The starting design is a nanobody of 118 residues directed at a gamma-butyrobetaine hydroxylase-like N-terminal domain-containing protein.

Target sequence: MLSNDLASAGVSAMPSPPKLRQLERRETDMVLRWKDDSEHTLTYVEMRYWCPCANCKPRREVASRAKALRDEIDRLRNEKPKAENVGGYGIRFTFNSGCNSGIWSTDRLHAIATGSPEPDSL

Starting nanobody: QVQLQESGGGLVQAGGSLRLSCAASGSTDDIYAMGWYRQAPGKEREFVAAILIFGRTRYADSVKGRFTISRDNAKNTVYLQMNSLKPEDTAVYYCAVSGIYRPRFKYWGQGTQVTVSS

Structure prediction before any mutation:
């Protein structure tokens, strides 16, 4: 089956995301270990860019602002965030030099860590 | 609009290697994903590989471990290193790009022929 949709590229099916078992914060990235025994690494640069908060999301909706956001993040290096559970269903990540309001679902973390082309559609 | 210029195709013996390149020009500020599709005679066009702006990659199962995609964001250029080529890799290879708002491959190159002889 030919598909122009990037979400289906390189995969045969889109299963439900597994549940998160463990999150390990390292100096420049985090390791996400899932209940299906899969493991992914997610850099803090990617997380800063894909933060779901009300300040960051609109910046990604305009190409020039998205470029400016990416350039800003490239100038700010290797920030290790604080992480707090929120109500058992989300995680707040707080970065010292920027976004401190984003609450992340584990589905969003999985989507970004596995290369989803449209994390904001979740 | 985005224009795509492919290069690097050709004739190679089975087991050999080729490196494809594709440079994007024009309205390139919102390119999110760059990738490659291929089409063999009498077959549907199929996905080969894609690389997203932060470097995450996807590969078709048939090429995993043999093909490596990479990109140079400053040059808006995507590369496909094809190793251990097989006759079934023979196809026209198309470069494609997507934007941030429409993560569907929207702009396509003219294609470059890759022929792997046994």
């Amino acid at each position: 089956m030919l598909s122009n949709d990037l979400a289906s590229a390189g995969v045969s099916a889109m299963p439900s995301p597994p549940k998160l078992r463990q999150l390990e914060r390292r100096e420049t990235d985090m390791v996400l270990r899932w209940k299906d025994d899969s493991e992914h690494t997610l850099t803090y640069v990617e997380m800063r860019y894909w933060c779901p908060c009300a300040n960051c999301k609109p910046r990604r909706e305009v190409a020039s602002r998205a470029k400016a956001l990416r350039d800003e993040i490239d100038r700010l290096r290797n920030e290790k965030p604080k992480a707090e559970n929120v109500g058992g269903y989300g995680i707040r990540f707080t970065f010292n030099s920027g976004c401190n309001s984003g609450i992340w679902s584990t589905d969003r973390l999985h989507a970004i860590a596995t290369g989803s082309p449209e994390p904001d559609s979740l | 609009q985005v224009q795509l210029q492919e290069s690097g195709g050709g004739l190679v013996q089975a087991g050999g290697s080729l490196r494809l390149s594709c440079a994007a020009s024009g309205s390139t500020d919102d390119i999110y994903a760059m990738g490659w599709y291929r089409q063999a005679p009498g077959k549907e066009r199929e996905f080969v590989a894609a690389i997203l702006i932060f470097g995450r990659t996807r590969y078709a199962d048939s090429v995993k471990g043999r093909f490596t995609i990479s990109r140079d964001n400053a040059k808006n250029t995507v590369y496909l290193q094809m190793n251990s080529l097989k006759p079934e890799d023979t196809a026209v290879y198309y470069c494609a790009v997507s934007g941030i708002y429409r993560p569907r491959f929207k702009y396509w190159g003219q294609g470059t022929q890759v022929t792997v002889s046994s």

Numbering runs sequentially along each chain rather than following an antibody scheme. All structures are models, and whether an edit strengthens, weakens or maintains binding is assessed by computation, not measurement.

The nanobody's CDR2 rests against the target helices bearing E46, R70 and A113. CDR1 meets target W50, A63 and K67, while CDR3 reaches the target's E61–A63 and P117–E118 stretches. Framework residues and parts of CDR2 and CDR3 also contact the target's N-terminal segment. Each step edits the template, meaning the best design so far, and is compared with it.

## Step 1: R56→Y

Nanobody R56, in CDR2, forms a salt bridge with target E46 and hydrogen bonds to the backbone of target T41, I112 and A113. The edit R56→Y is predicted to be harmful and is dropped. The variant cannot be placed reliably on the target, probably because tyrosine lacks arginine's charge and its fan of hydrogen-bond donors.

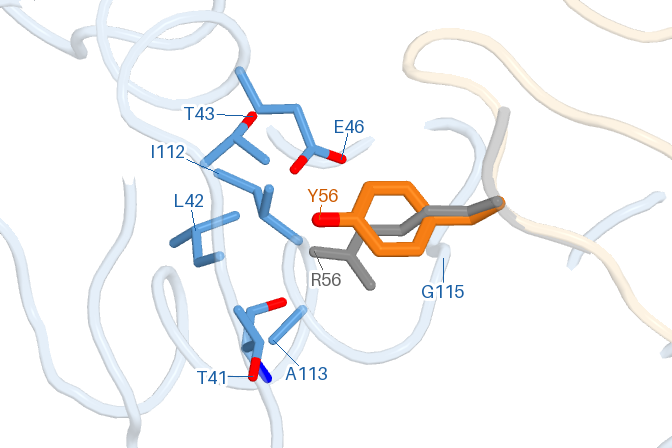
R56→Y is superposed near target T41, E46, I112 and A113, with the old side chain gray, the new one orange and target residues blue. Throughout, dashed lines are the polar contacts of just the one model drawn; only those that persist from model to model count as bonds in the text.

## Step 2: R58→V

R58, also in CDR2, hydrogen bonds to the backbone of target L6, A9 and G115. With R58→V the design ranks about the same, and the template stays. Valine packs against target V11, while the nanobody gains contact with target D5 and loses some with G10, G115 and P117. The arginine's hydrogen bonds appear dispensable.

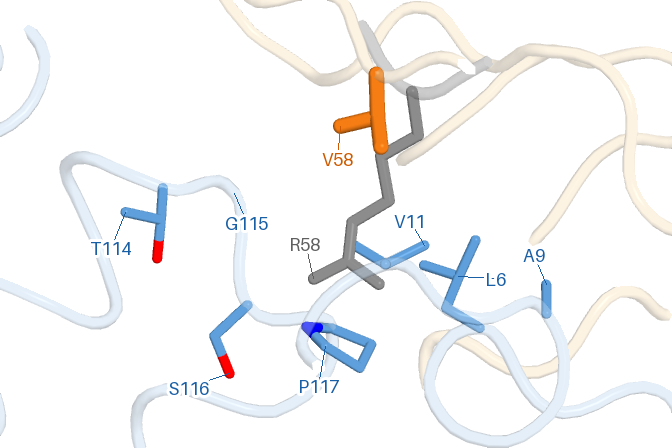
R58→V is shown with target L6, A9, V11 and G115.

## Step 3: I53→G, F54→Y, R56→K

These edits all fall in CDR2. I53 grazes target R70, F54 packs against target V45, E46, Y49 and R70, and R56 holds the site around target E46. The variant scores below the template and is discarded. Its placement is uncertain. Lysine keeps the charge but may not reproduce arginine's hydrogen bonds, although the added hydroxyl or the flexible glycine could equally be responsible.

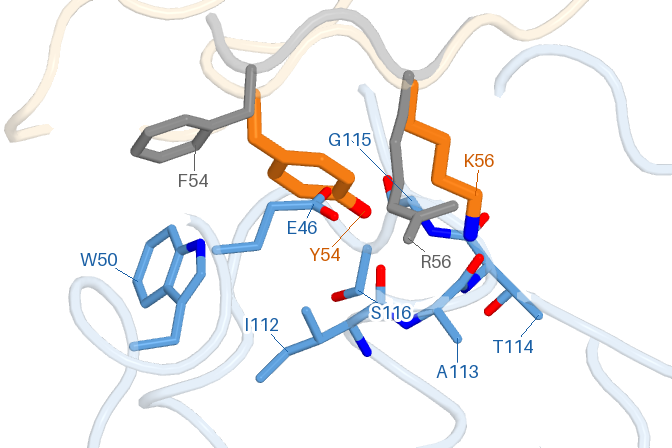
F54→Y and R56→K are superposed near target E46, W50, I112 and A113.

## Step 4: Y101→N

Y101, in CDR3, lies against target E61 and V62 and hydrogen bonds to the backbone of target A63. The modelled interaction gets much stronger with Y101→N, and the variant becomes the template. Asparagine only brushes target W50, R60 and P117–D120, and nanobody Y32 loses its packing on target P117. These contacts do not explain the gain; possibly the large ring hinders the seating of the loop.

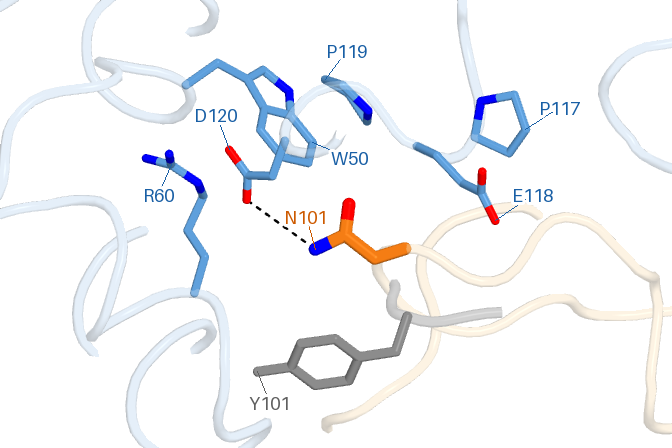
Y101→N is superposed near target W50, R60 and P117–D120.

## Step 5: A33→S, R58→I, F105→Y

A33 in CDR1 and F105 in CDR3 both pack against target L6, and F105 forms a backbone hydrogen bond with target N4. R58 contacts target L6, A9, V11 and G115. The combined predicted effect is positive, and all three edits are carried forward.

The pose shifts. I58 packs against target T114, while S33 and Y105 have no lasting contact. Nanobody Y32 gains a hydrogen bond to target W50, and I53 and F54 gain packing on target Y49 and I73, respectively. Trading N-terminal contacts for a closer fit on the helices may account for the benefit, but no single edit can be credited.

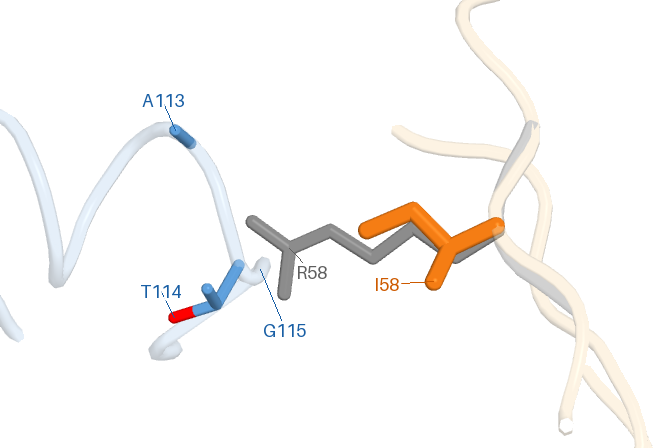
R58→I is superposed near target A113, T114 and G115.

## Step 6: Y32→F, R56→Y, I100→F

Y32, in CDR1, packs against and hydrogen bonds to target W50. R56 still pairs with target E46, and I100, in CDR3, lies against target A63, A66 and R70. This combination ranks far worse and is not kept. No dependable pose emerges. R56→Y is already unfavorable alone, so the costs of removing the Y32 hydroxyl and enlarging I100 remain unknown.

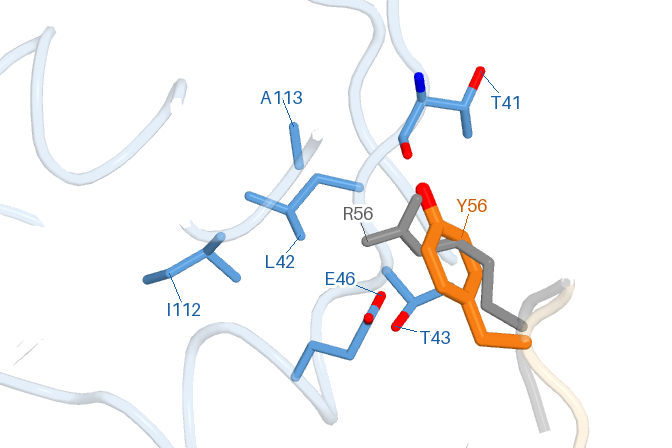
R56→Y is superposed near target T41, E46, I112 and A113.

## Step 7: D29→S, D30→E, Y105→W

The CDR1 aspartates make glancing contacts, D29 with target K67 and R70 and D30 with target A63 and K67. Y105 has no stable partner. The predicted effect is strongly negative, leaving the template in place.

S29 only skims target R70, and E30 and W105 make no persistent contact. The pose moves, separating nanobody I100 from target R70 and nanobody P103 from target P117. The aspartates may help orient the nanobody near the target's basic residues, though the tryptophan could also cause the shift.

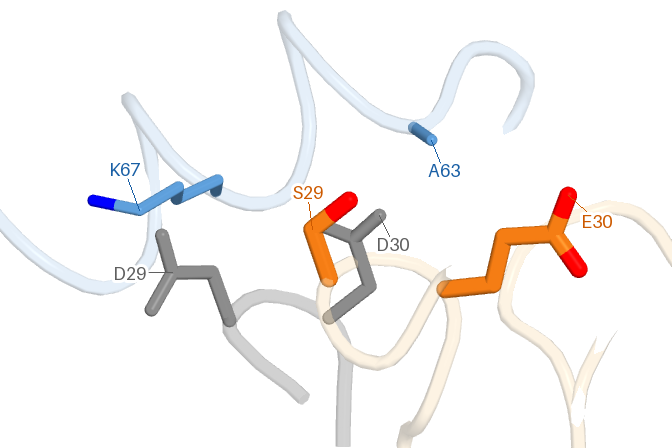
D29→S and D30→E are shown with target A63 and K67.

## Step 8: D29→N, F54→R, Y105→R

D29 lightly touches target K67 and R70, and Y105 remains free of steady contact. F54 now nestles among target V45, E46, Y49, R70, I73 and D74. The variant scores far below the template and is set aside. The model finds no convincing placement. A charged side chain in the partly hydrophobic pocket of F54 is the likeliest cause, although the accompanying edits also make the nanobody more positive.

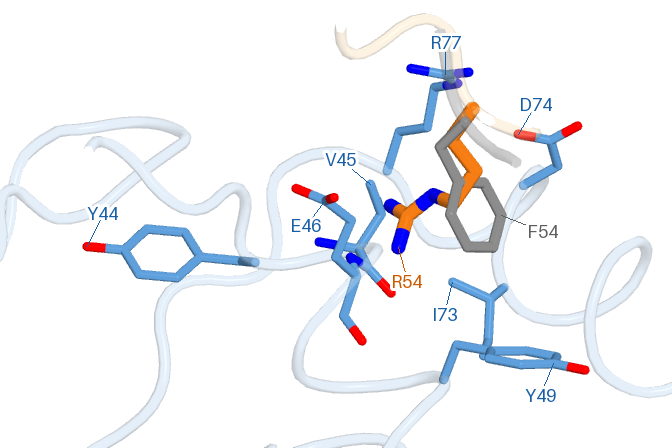
F54→R is superposed near target V45, E46, Y49, I73 and D74.

## Step 9: I100→L, R104→W

In CDR3, I100 packs against target A63, A66 and R70, while R104 lies on target P117 and forms a salt bridge with E118. The pair of edits is predicted to be helpful, and both enter the template.

L100 packs against target A66, K67 and R70, and its backbone hydrogen bonds to target Y49. W104 rests on target E118 and P119. Leucine's different branching may seat the loop better, and tryptophan offers a broad surface in place of the salt bridge, but their contributions are not separated.

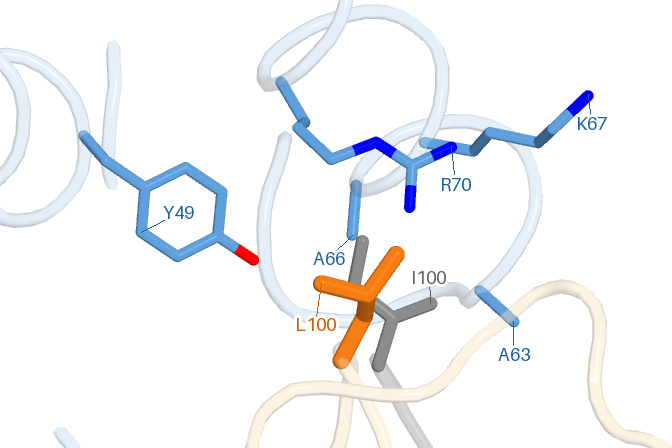
I100→L is shown with target Y49, A63, A66, K67 and R70.

## Step 10: L52→I

L52, in CDR2, makes only marginal contact with target E46 and G115. L52→I is predicted to be harmless but brings no clear gain, so leucine stays. Isoleucine likewise just grazes target E46, suggesting that this peripheral position is indifferent between the two isomers.

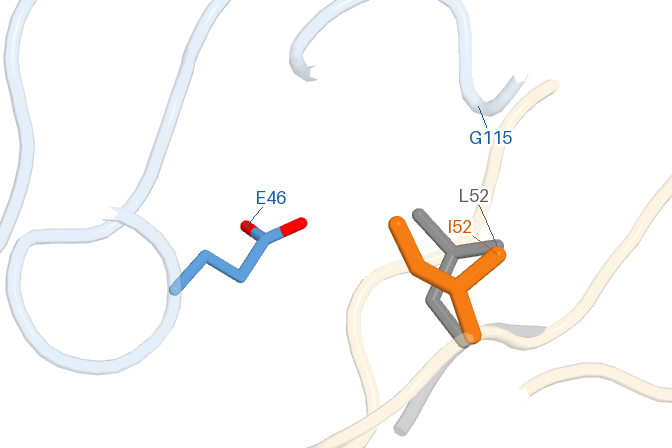
L52→I is shown with target E46 and G115.

## Step 11: F54→N, I58→V

F54 fills the pocket between the target's Y49 and R70 helices, and I58 rests on target T114. With both edited, the modelled interaction gets much weaker, and neither edit is retained. The variant has no well-defined pose. Valine at 58 was tolerated in an earlier template, so suspicion falls on the small, polar asparagine replacing the ring.

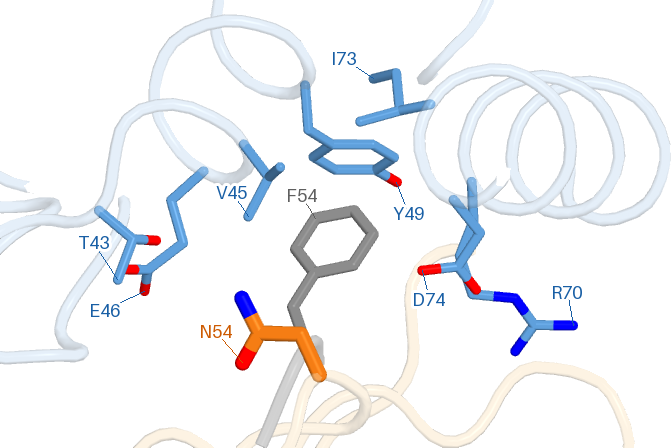
F54→N is superposed near target V45, E46, Y49, R70 and I73.

## Step 12: F54→T

Here F54 alone is edited, in its pocket lined by target V45, E46, Y49, R70, I73 and D74. F54→T ranks far worse, and phenylalanine stays. Again the nanobody cannot be positioned with confidence. This isolates the importance of position 54: threonine is probably too short and polar to replace the ring's packing.

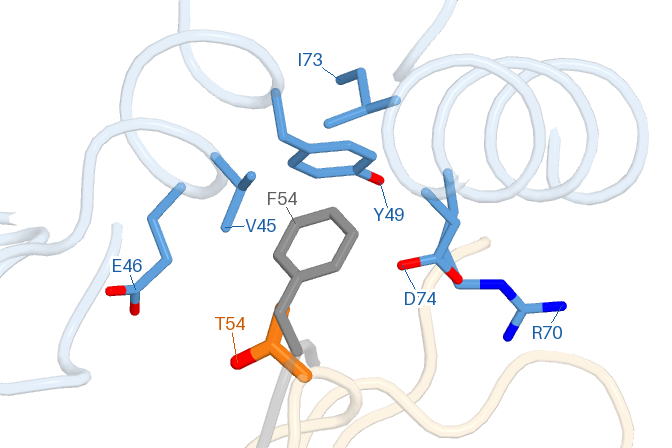
F54→T is superposed near target V45, Y49, R70 and I73.

## Step 13: L52→I, G99→R, W104→R

L52 skims target E46 and G115, G99 in CDR3 has no regular partner, and W104 covers target E118 and P119. The variant scores level with the template, which is unchanged. I52 stays peripheral, R99 finds no steady contact, and R104 packs against target P117 and E118. Nanobody R56 loses contact with target T41, and I58 with target T114, apparently at little net cost.

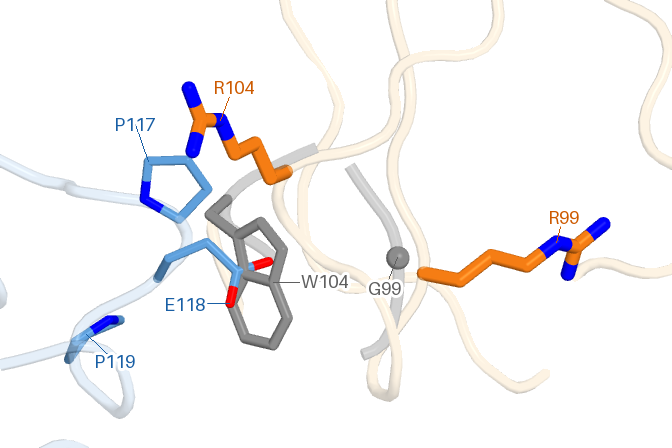
W104→R and G99→R are shown with target P117, E118 and P119.

## Step 14: G99→R, W104→R

The same CDR3 edits are made with L52 intact, replacing the unengaged G99 and the W104 that lies on target E118 and P119. The predicted effect is neutral, and the template stands. R104 packs against target P117 and E118 and restores the salt bridge to E118, while R99 remains unengaged. Either large side chain seems to serve at 104, which suggests, without proving, that I100→L supplies the gain in step 9.

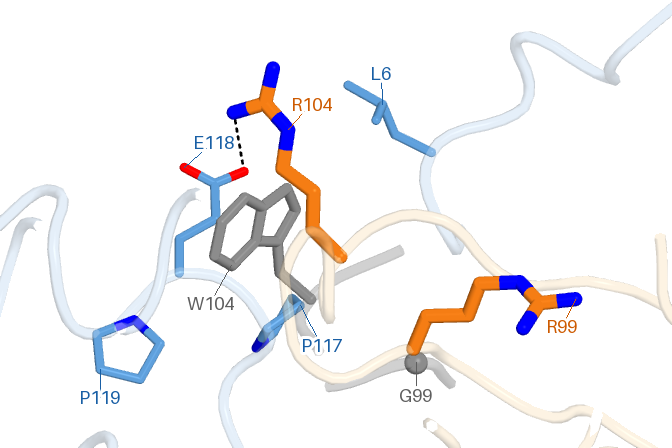
W104→R and G99→R are shown with target L6 and P117–P119.

## Step 15: D30→P

D30 makes only faint contact with target A63. D30→P is predicted to be harmful and is not adopted. Proline has no stable contact and the pose shifts, with nanobody L100 losing target K67 and nanobody N101 losing target V62. As in step 7, replacing D30 accompanies a displaced CDR3, so this aspartate may help position the loops.

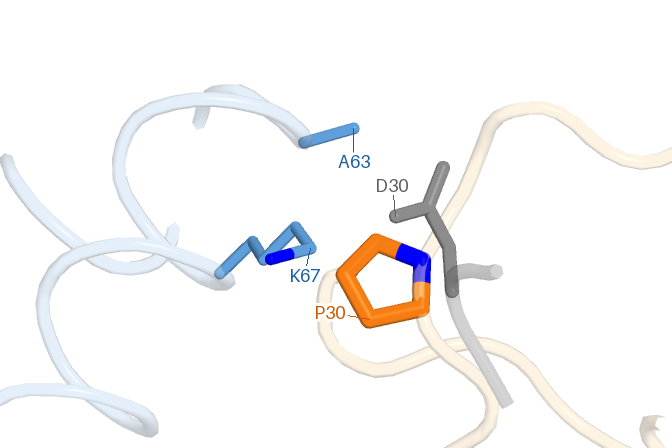
D30→P is shown with target A63 and K67.

## Step 16: N101→G, R102→N, W104→R

In the current template, N101 packs against target V62 and A63, R102 has no consistent partner, and W104 lies on target E118 and P119. The variant ranks worse and is dropped.

G101 only brushes target R60–A63 and A66, N102 grazes target E118, and R104 forms its salt bridge. The hydrogen bond from nanobody L100 to target Y49 disappears, as does packing on target T41 and T114. Since W104→R was tolerated before, the other edits are likelier causes; glycine may leave the loop too loose.

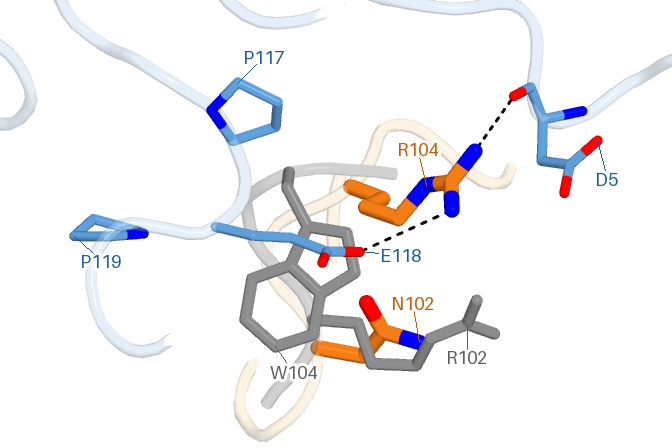
W104→R and R102→N are shown with target D5 and P117–P119.

## Step 17: I31→L, L100→Y

I31, in CDR1, lightly touches target R70. L100 packs against target A66, K67 and R70 and hydrogen bonds through its backbone to target Y49. The edited design scores far below the template and is discarded.

Y100 keeps the hydrogen bond but not the packing, and L31 has no steady contact. In the shifted pose, nanobody D30 gains a salt bridge with target R70, while CDR3 loses packing on target P117 and P119. The ring may be too bulky for this site, though I31→L could contribute.

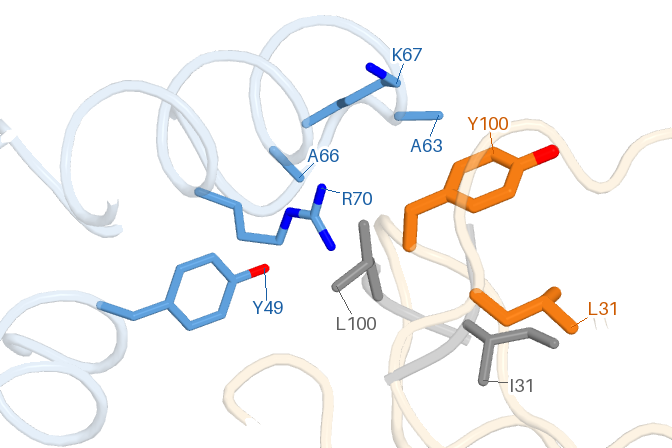
L100→Y and I31→L are shown with target Y49, A66, K67 and R70.

## The final design

The best design is the template from step 9, carrying A33→S, R58→I, I100→L, Y101→N, R104→W and F105→Y. It ranks far better than the start, and its interface is predicted with confidence.

Final nanobody: QVQLQESGGGLVQAGGSLRLSCAASGSTDDIYSMGWYRQAPGKEREFVAAILIFGRTIYADSVKGRFTISRDNAKNTVYLQMNSLKPEDTAVYYCAVSGLNRPWYKYWGQGTQVTVSS

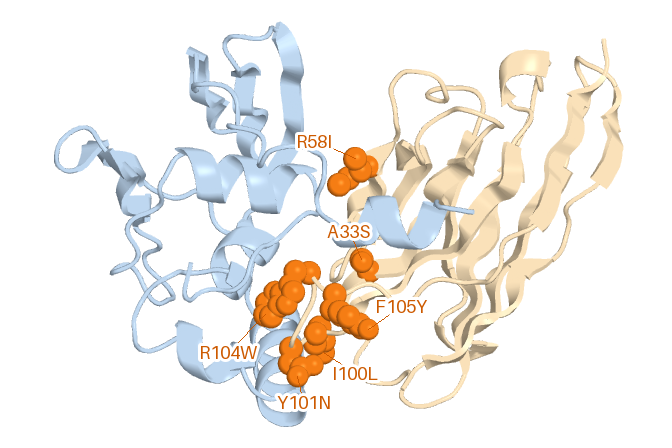
The final complex shows the target in pale blue, the nanobody in pale orange and the changed side chains as orange spheres.

The predictions favor two anchors in CDR2: phenylalanine at 54, packed between the target's helices, and arginine at 56, pairing with target E46 and the nearby backbone. Nanobody Y32 and I53 extend this core over target W50, Y49 and R70, and I58 adds nonpolar contact with target T114.

In CDR3, the predictions favor an aliphatic residue at 100 against target A66–R70, asparagine rather than tyrosine at 101, and either tryptophan or arginine at 104, beside P103 on the target's P117–P119 loop. Positions 52 and 99 tolerate the substitutions tried, and contacts with the target's N-terminal segment appear expendable.

The predictions argue against small polar residues at 54, tyrosine at 56 and proline at 30. On weaker evidence from combined edits, they also disfavor arginine at 54, aromatic residues at 100, glycine at 101 and other changes to the CDR1 aspartates.